The target is a SEC-C motif-containing protein from Intrasporangiaceae.

Target sequence: MTAEQGCRCGADAPFAAHCEPLLDGEPAATAEALMRSRYTAYALLQQGDSRAAAHLWRTWHPRTRPATVEPSPGLRWTGLTVRGSSGGDDDATGQVRFVAAWEIGEGATRQHGELAETADFVRRGGRWVYLEGRAD

Starting antibody Fv, with heavy chain (HC) and light chain (LC) each numbered sequentially: VH: EVQLVESGGGLVQPGGSLRLSCAASGFTNIINRMHWVRQAPGKGLEWVAEFNLLLGLKYYADSVKGRFTISADTSKNTAYLQMNSLRAEDTAVYYCARDDGRITFTGTRGYFDYWGQGTLVTVSS VL: DIQMTQSPSSLSASVGDRVTITCRASQSIGSYLAWYQQKPGKAPKLLIYSASKLASGVPSRFSGSRSGTDFTLTISSLQPEDFATYYCQQDYLRPFTFGQGTKVEIK

Co-folded model of the target and the binder:
């Protein structure tokens, strides 16, 4: 595979310049940036990336955080479309409305689906964290 | 016909372990949104654990965190609850239940539209 | 955790009576509230979801309503088969919590 021209999250920037710094621990500047990095982490989790679960854990509000986040056998996240967002430098809360596409299985048994969500984000200690989602 | 059937309950001493099973039938899809809810004798209902198979998410009530582990075997359409370090206060009928929620990255929110008939766990000397 | 305070803890009523059970949430939960019926020795059965929506197969004498953080289950005309314990449950935030239950006894 040639170097990826864009990030898995759909941003017009390379992974190394967009989501990777956030996976490595840099704070997200906006709620949307965090959400895109969390989507990228979900995609990389399915491929065994060692940072993905930790990123998801660190950026999850403790109130709603699951006990574990593990890859699902045969699942691939195949795209992200952001429909709208709020939550910038001066905001305490943010919201991102998006659709995440997935596939499971191979060949003739391959299945497809979408997760459509309105996700809420809040600042905690100066950092954006994912609070929870509601299905659209 | 949709059915959820629990098994594996019984009498166990404090500090012991049990593994509960929840076999699903009549579903056209793999069980991926299962919960365990328990009811101590003569008492109300307590949500215990949740597994979302699509997202690989597990959630536990504080009262069981670190002692109970939820899991599933999709090839058998069966969910499990491994209960370790059991205490007298874990004595209850354990139900498996399915939520009717749509999935988000936090799993599901839901009310439980299908319940098994329960399996009794008694923790006593 | 969101506490669900249910009242009364028990009541006795005659066939044909209107019965009202209330449930109060310790914080705003929107309409993320369900009601269950449980008969002795049986699993709970869903009656109402989303505060006011009747589950499939549930008789129309059951209804639910919301006012702020106060939720009400109403049985418009009590029938002999309605002898049971009723629980509310919030599905707004984990842990999903239940009220203590209301036992309805037929006089």
């Amino acid at each position: 595979m040639t170097a990826e021209q864009g990030c898995r999250c759909g941003a017009d920037a390379p992974f190394a310049a967009h989501c990777e710094p956030l996976l490595d621990g840099e704070p997200a500047a906006t709620a949307e940036a965090l959400m895109r990095s969390r989507y990228t982490a979900y995609a990389l989790l399915q491929q065994g990336d060692s940072r993905a679960a930790a990123h998801l854990w660190r950026t999850w509000h403790p109130r709603t955080r699951p006990a574990t986040v593990e890859p699902s056998p045969g699942l691939r996240w195949t795209g992200l479309t952001v429909r709208g967002s709020s939550g910038g430098d001066d905001d305490a809360t943010g919201q991102v409305r998006f659709v995440a596409a997935w596939e499971i299985g191979e060949g003739a048994t391959r299945q497809h689906g979408e997760l459509a969500e309105t996700a809420d984000f809040v600042r905690r200690g100066g950092r954006w964290v994912y609070l929870e989602g509601r299905a659209d | 016909e949709v059915q959820l059937v629990e098994s594996g309950g019984g009498l166990v001493q404090p500090g012991g372990s049990l593994r509960l099973s929840c076999a699903a039938s009549g579903f056209t899809n793999i069980i991926n949104r299962m919960h365990w809810v328990r009811q101590a004798p003569g008492k109300g209902l307590e949500w215990v654990a949740e597994f979302n198979l699509l997202l690989g998410l597990k959630y536990y009530a504080d009262s069981v965190k670190g002692r109970f582990t939820i899991s599933a075997d999709t090839s058998k359409n069966t969910a499990y609850l491994q209960m370790n370090s059991l205490r007298a206060e874990d004595t209850a009928v354990y139900y498996c239940a399915r939520d009717d929620g749509r999935i988000t990255f936090t799993g599901t929110r839901g009310y439980f539209d299908y319940w098994g008939q329960g399996t009794l766990v008694t923790v006593s000397s | 955790d969101i506490q669900m305070t249910q009242s009364p803890s028990s009541l006795s009523a005659s066939v044909g009576d209107r019965v009202t059970i209330t449930c109060r949430a310790s914080q705003s939960i929107g309409s993320y509230l369900a009601w269950y019926q449980q008969k002795p020795g049986k699993a709970p059965k869903l009656l109402i979801y989303s505060a006011s929506k009747l589950a499939s197969g549930v008789p129309s004498r059951f209804s639910g309503s919301r006012s702020g953080t106060d939720f009400t289950l109403t049985i418009s005309s009590l029938q002999p088969e309605d002898f049971a314990t009723y629980y509310c449950q919030q599905d707004y935030l984990r842990p999903f919590t239940f009220g203590q239950g209301t036992k309805v006894e037929i006089k």

None of these antibodies has been made or assayed, so every structure and binding effect below is a computed prediction.

## Variant 1: HC R109K

HC R109, in CDR-H3, has no stable contact with the target, and the swap to lysine keeps its positive charge. Predicted affinity is essentially unchanged. The lysine only grazes target E132 and G133, which probably adds little, although HC I30 gains a contact with target Q111. The starting design remains the parent sequence, the best design so far and the base for the next swap.

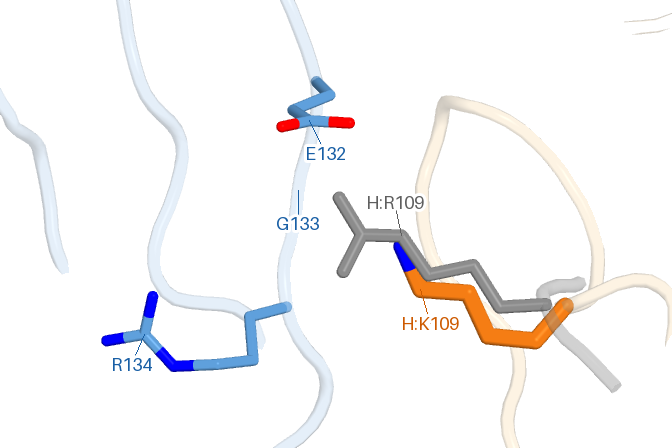
HC R109K near target E132, G133 and R134, with the old side chain gray, the new one orange and target residues blue. Each close-up shows one of several predicted models, with close polar atoms joined by dashes; the text goes by what most predictions agree on, which may be fewer bonds.

## Variant 2: HC N29I and LC S31N

These swaps fall in CDR-H1 and CDR-L1, where neither original residue engages the target. The variant is a better predicted binder and becomes the parent sequence.

The new residues make no lasting contact either, but HC I30 now rests against target I104, HC I31 against target W102, and HC L55 against target L115. The benefit may be indirect, through loop positioning, and cannot be assigned to either swap alone.

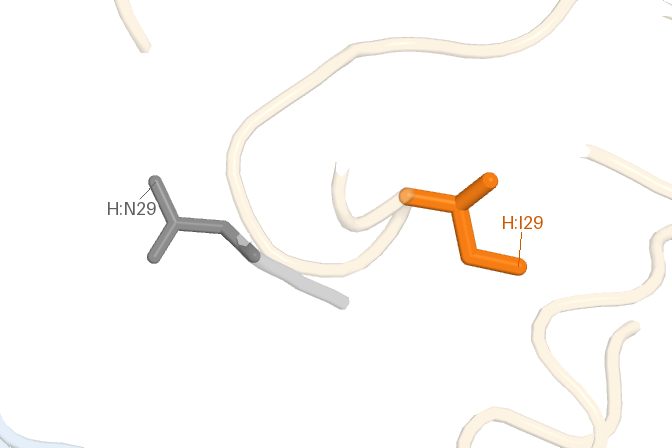
HC N29I, with the old binder overlaid on the new pose and no target residue near enough to draw.

## Variant 3: HC T28N

HC T28 in CDR-H1 lightly brushes target Q111. With asparagine in its place, the modelled interface is about as good as before. The amide forms a hydrogen bond to target Q111, but such a bond may do little more than replace one to water. The swap is not kept.

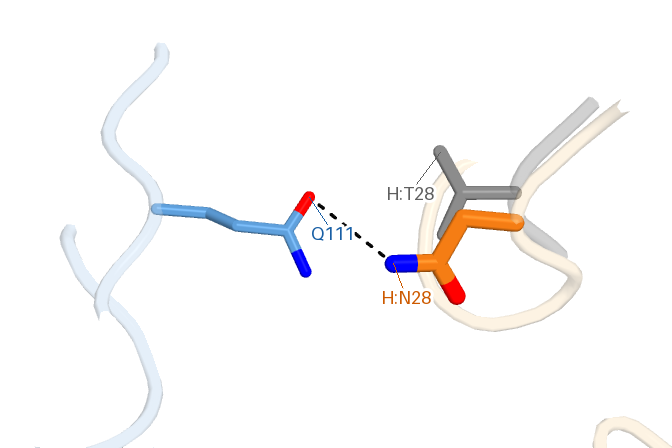
HC T28N beside target Q111.

## Variant 4: HC T106D

Aspartate replaces a CDR-H3 threonine that lies against target W60, Y130 and E132 and makes a backbone hydrogen bond to Y130. Predicted affinity holds level, and the parent sequence stands.

HC D106 preserves those contacts and adds hydrogen bonds to target Y130 and the backbone of target G133. It also brings a negative charge close to target E117, and repulsion plausibly cancels the gain.

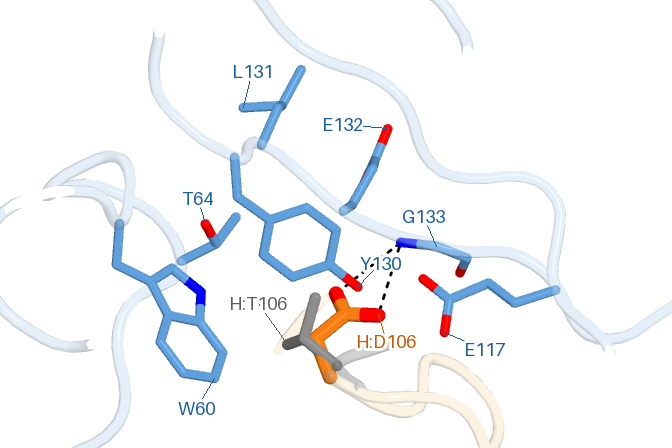
HC T106D among target W60, E117, Y130, E132 and G133.

## Variant 5: HC L55F

HC L55 in CDR-H2 nestles against target Y42, W77 and L115. Changing it to phenylalanine gives a poorer predicted binder, so leucine stays. The ring reaches the same residues, but HC F105 loses its contact with target L115. The two loops share this hydrophobic surface, and extra bulk on one may crowd the other.

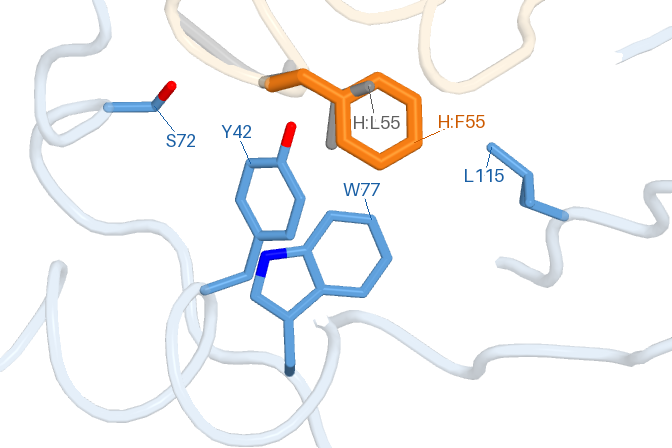
HC L55F with target Y42, S72, W77 and L115.

## Variant 6: LC G30S

This swap adds a small polar side chain at a CDR-L1 glycine that has no consistent target contact. The modelled interface neither improves nor deteriorates. Serine finds no partner on the target either, which likely explains the result, and it is not carried forward.

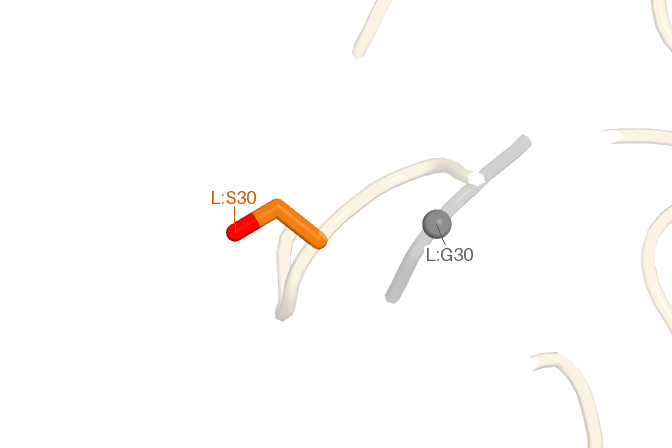
LC G30S, with no target residue close enough to show.

## Variant 7: HC L54F

HC L54 in CDR-H2 touches target L75 and W102, while its backbone hydrogen-bonds to target S72. Phenylalanine here leaves predicted affinity about the same, and the parent sequence is retained.

The ring adds target W77 to its neighbours, but the bond to S72 disappears. So do the contacts of HC I31 with target W102 and HC L55 with target L115, suggesting an even trade.

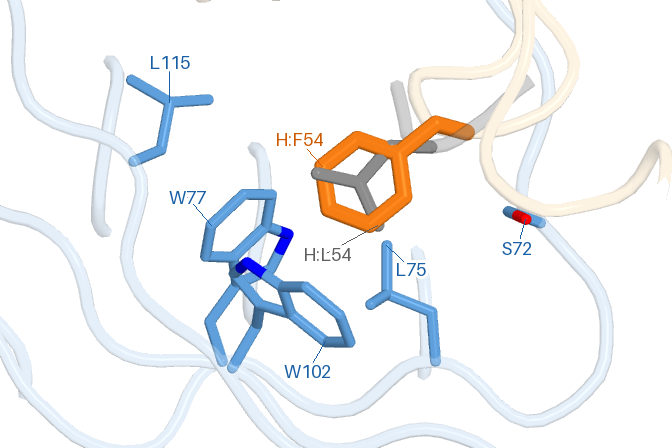
HC L54F with target S72, L75, W77, W102 and L115.

## Variant 8: HC T106G

Glycine removes the side chain that HC T106 lays against target W60, Y130 and E132. Predicted affinity increases, and this variant becomes the parent sequence.

HC G106 keeps only the backbone hydrogen bond to target Y130. Its neighbour HC F105 leaves Y130, gains contacts with target Y39 and A100, and forms a backbone hydrogen bond to target Y42. Glycine's small size and flexibility probably let that neighbour settle better into its hydrophobic pocket.

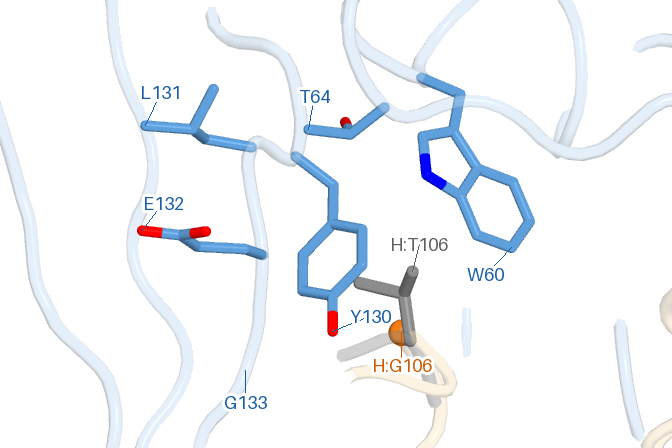
HC T106G near target W60, Y130, E132 and G133.

## Variant 9: HC I31S, L57N, G106K and T108S

In the parent sequence, HC I31 touches target W102, and HC L57 sits against target W60, P66 and V69. HC G106 bonds through its backbone to target Y130, while HC T108 skims target E132 and G133. With all four swapped, the modelled interface deteriorates sharply, and the variant is dropped.

HC N57 and HC S108 gain hydrogen bonds to target Y42 and E132 respectively, and HC K106 keeps the backbone bond. However, HC S31 hardly reaches target W102, HC N57 loses target V69, and HC F105 loses its bond to target Y42. New polar contacts seem not to repay the lost packing, though no single swap can be blamed.

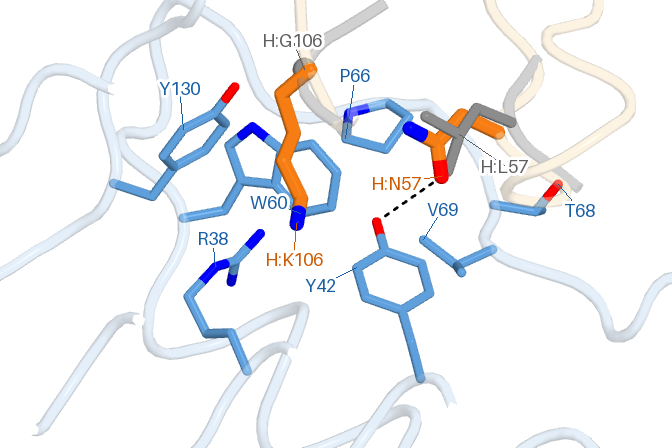
HC L57N and G106K with target R38, Y42, W60, P66, V69 and Y130.

## Variant 10: HC L55H and G106I

Histidine replaces HC L55, which now contacts target Y42 and W77, and isoleucine replaces HC G106, whose backbone bonds to target Y130. The result is a much poorer predicted binder, and neither swap is kept.

HC H55 holds only target Y42, while HC I106 leans on target W60 and Y130 without the backbone bond. Other CDR-H2 contacts go too, including HC L54 with target S72 and HC L57 with target V69. Despite some new packing elsewhere, the pair appears to disturb how both loops sit.

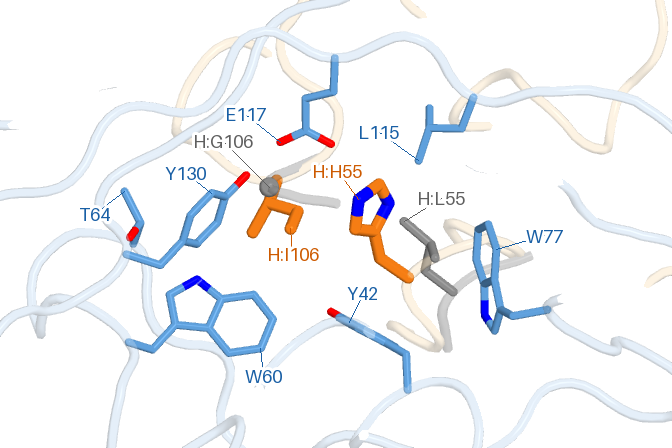
HC L55H and G106I with target Y42, W60, W77 and Y130.

## Variant 11: HC I30W and G106I

Here tryptophan replaces HC I30, a CDR-H1 neighbour of target I104, and isoleucine again replaces the glycine bonded to target Y130. Predicted affinity decreases, leaving the parent sequence in place.

HC W30 touches target I104 and Q111, and HC I106 meets target W60 and Y130 with its backbone bond intact. These contacts do not explain the decline. Losing glycine's flexibility would fit variant 8, but the tryptophan could also contribute.

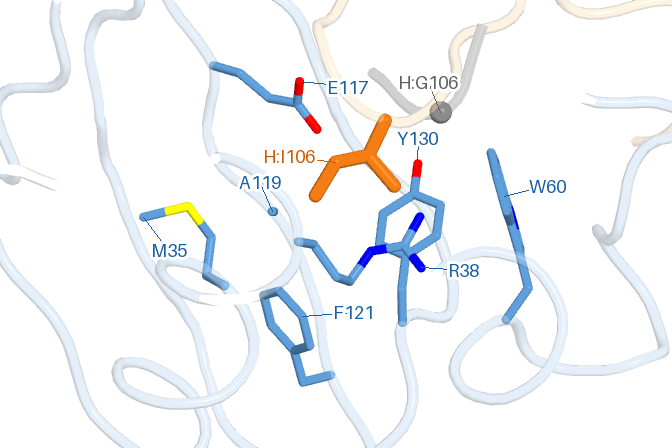
HC G106I among target R38, W60, E117 and Y130.

## Variant 12: HC L55N, G106D and T108S, with LC Y32N

Before these swaps, HC L55 lies on target Y42 and W77, and HC G106 bonds to target Y130. HC T108 has glancing contact with target E132 and G133, as LC Y32 does with target R134. Predicted affinity decreases steeply, and the set is discarded.

HC D106 forms a salt bridge with target R38 and a hydrogen bond to target Y42, but sits near the like-charged target E117. HC N55 and HC S108 only brush the target, and LC N32 has no stable contact. HC G56 and HC K58 lose their backbone bonds to target E70 and T68. A loosened CDR-H2 may outweigh the new salt bridge.

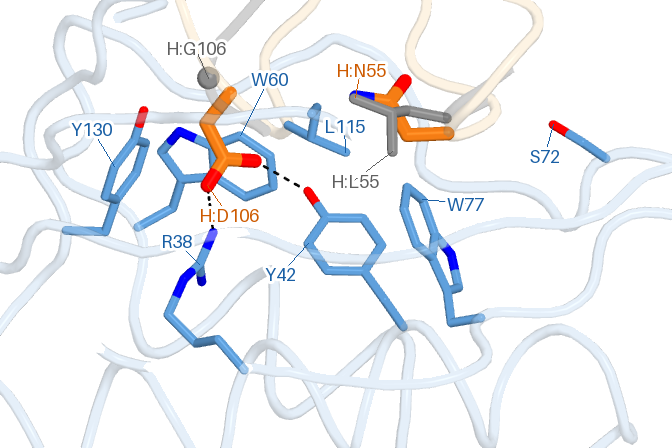
HC G106D and L55N with target R38, Y42, W77 and Y130.

## Variant 13: HC L55F, G56K and G106S, with LC Y92S

HC L55 contacts target Y42 and W77, HC G56 pairs backbone to backbone with target E70, and HC G106 bonds to target Y130. LC Y92, in CDR-L3, has no regular partner. Swapping all four yields a far poorer predicted binder, so the parent sequence is unchanged.

HC K56 trades the backbone pairing for a salt bridge to target E70, while HC K58 loses its own bridge to E70 and its backbone bond to target T68. HC F55 touches target W77 and L115, HC S106 adds a bond to target G133, and LC S92 stays unengaged. Disrupted backbone pairing is a plausible cause, alongside a phenylalanine already unfavorable on its own.

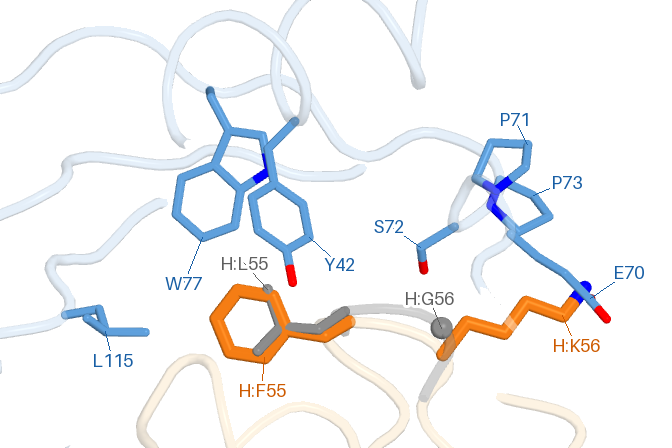
HC L55F and G56K with target Y42, E70, P71, W77 and L115.

## Variant 14: HC I30L, L53A, I103P and F105M

HC I30 touches target I104, HC L53 bonds through its backbone to target S72, and HC I103 grazes target L115. HC F105 fills the pocket lined by target Y39, Y42, W77, F98, A100 and L115. With the four swaps, the modelled interface improves, and all pass into the parent sequence.

HC M105 retains the pocket contacts except target A100, along with backbone bonds to target Y42 and E117. HC L30 adds target W102, HC A53 keeps its backbone bond, and HC P103 remains peripheral. Elsewhere, HC L54 gains target W77 and LC L93 gains target R63, while HC R102 loses target A135. Flexible methionine may fit the pocket more easily, and proline may steady the loop, but their effects are not isolated.

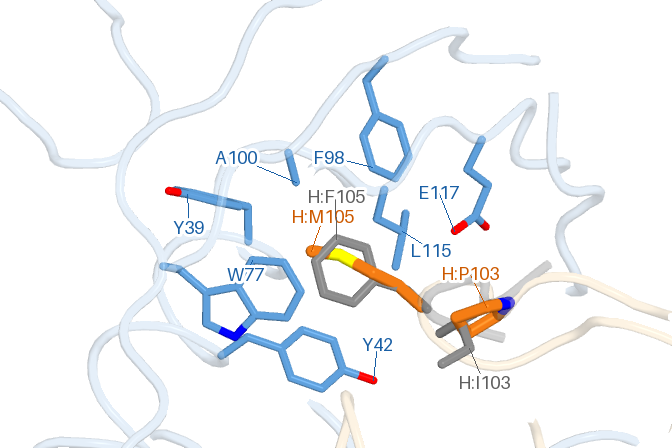
HC F105M and I103P with target Y39, Y42, W77, F98, A100, L115 and E117.

## Variant 15: HC Y59E

HC Y59 in CDR-H2 rests on target P66. When glutamate takes its place, predicted affinity decreases greatly, so tyrosine stays. HC E59 touches target A67 and hydrogen-bonds to its backbone, but no longer covers P66. Aromatic rings stack well on proline, and a charged group that is costly to strip of water is probably a poor substitute.

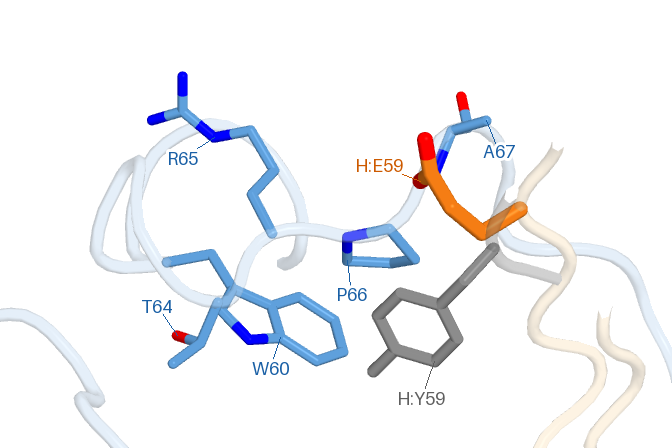
HC Y59E near target R65, P66 and A67.

## Variant 16: HC L55T and D100G

Threonine replaces the leucine lying on target Y42 and W77, and glycine replaces a CDR-H3 aspartate with no persistent target contact. This is a comparable predicted binder, and the parent sequence stands.

HC T55 keeps only target Y42, HC G100 remains unengaged, and HC G56 loses its bond to target E70. HC G107 gains a backbone bond to target G133, although HC R109 approaches the like-charged target R134. A gain in CDR-H3 may offset a loss in CDR-H2, so neither swap is necessarily neutral alone.

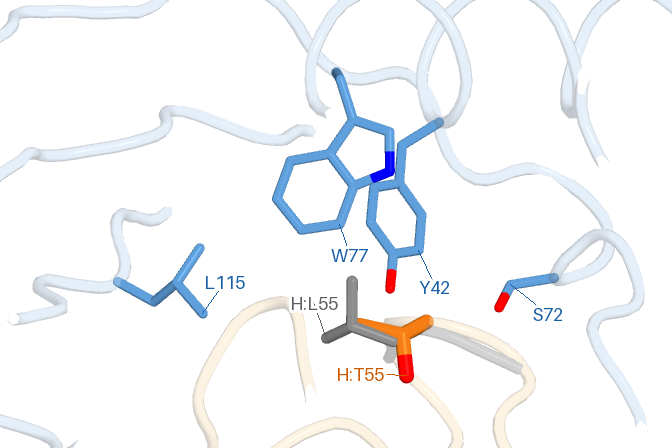
HC L55T with target Y42, S72, W77 and L115.

## What this target wants from a binder

The best design is variant 14, a far better predicted binder than the start. It carries HC N29I, I30L, L53A, I103P, F105M and T106G, plus LC S31N.

Its sequence: VH: EVQLVESGGGLVQPGGSLRLSCAASGFTILINRMHWVRQAPGKGLEWVAEFNALLGLKYYADSVKGRFTISADTSKNTAYLQMNSLRAEDTAVYYCARDDGRPTMGGTRGYFDYWGQGTLVTVSS VL: DIQMTQSPSSLSASVGDRVTITCRASQSIGNYLAWYQQKPGKAPKLLIYSASKLASGVPSRFSGSRSGTDFTLTISSLQPEDFATYYCQQDYLRPFTFGQGTKVEIK

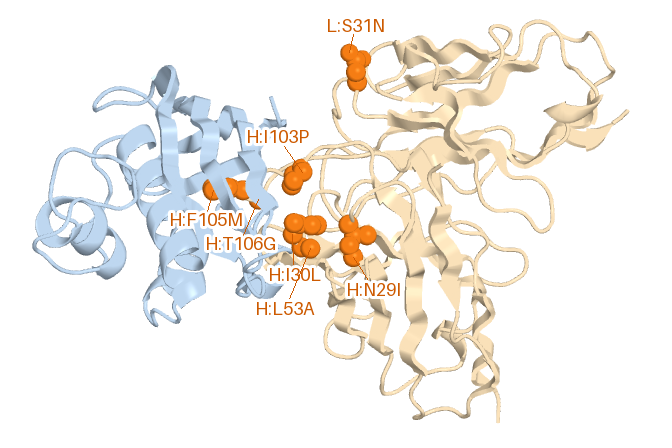
The whole final complex, with the target pale blue, the binder pale orange and side chains that differ from the start as orange spheres.

The predictions favor a heavy-chain interface built on hydrophobic packing and backbone hydrogen bonds. In CDR-H3, they favor methionine or phenylalanine at HC 105, in the pocket around target Y39, Y42, W77, F98 and L115. Beside it, HC T104 lies against target E117 and G133 to A135, and glycine is preferred at HC 106.

In CDR-H2, the models favor leucine at HC 55, leucine or phenylalanine at HC 54, and tyrosine at HC 59 over target P66. Alanine suffices for the backbone contact at HC 53. The best design also retains HC L57 against target W60, P66 and V69, with HC G56 and K58 pairing with the target backbone. In CDR-H1, aliphatic side chains at HC 30 and 31 cover target W102 and I104.

The predictions argue against glutamate at HC 59 and phenylalanine at HC 55. Less certainly, because the swaps come in groups, they disfavor replacing the glycines at HC 56 and 106 or putting asparagine or histidine in place of the packed CDR-H2 leucines. An added hydrogen bond or salt bridge does not reliably raise predicted affinity here, especially when packing or backbone pairing is lost in exchange.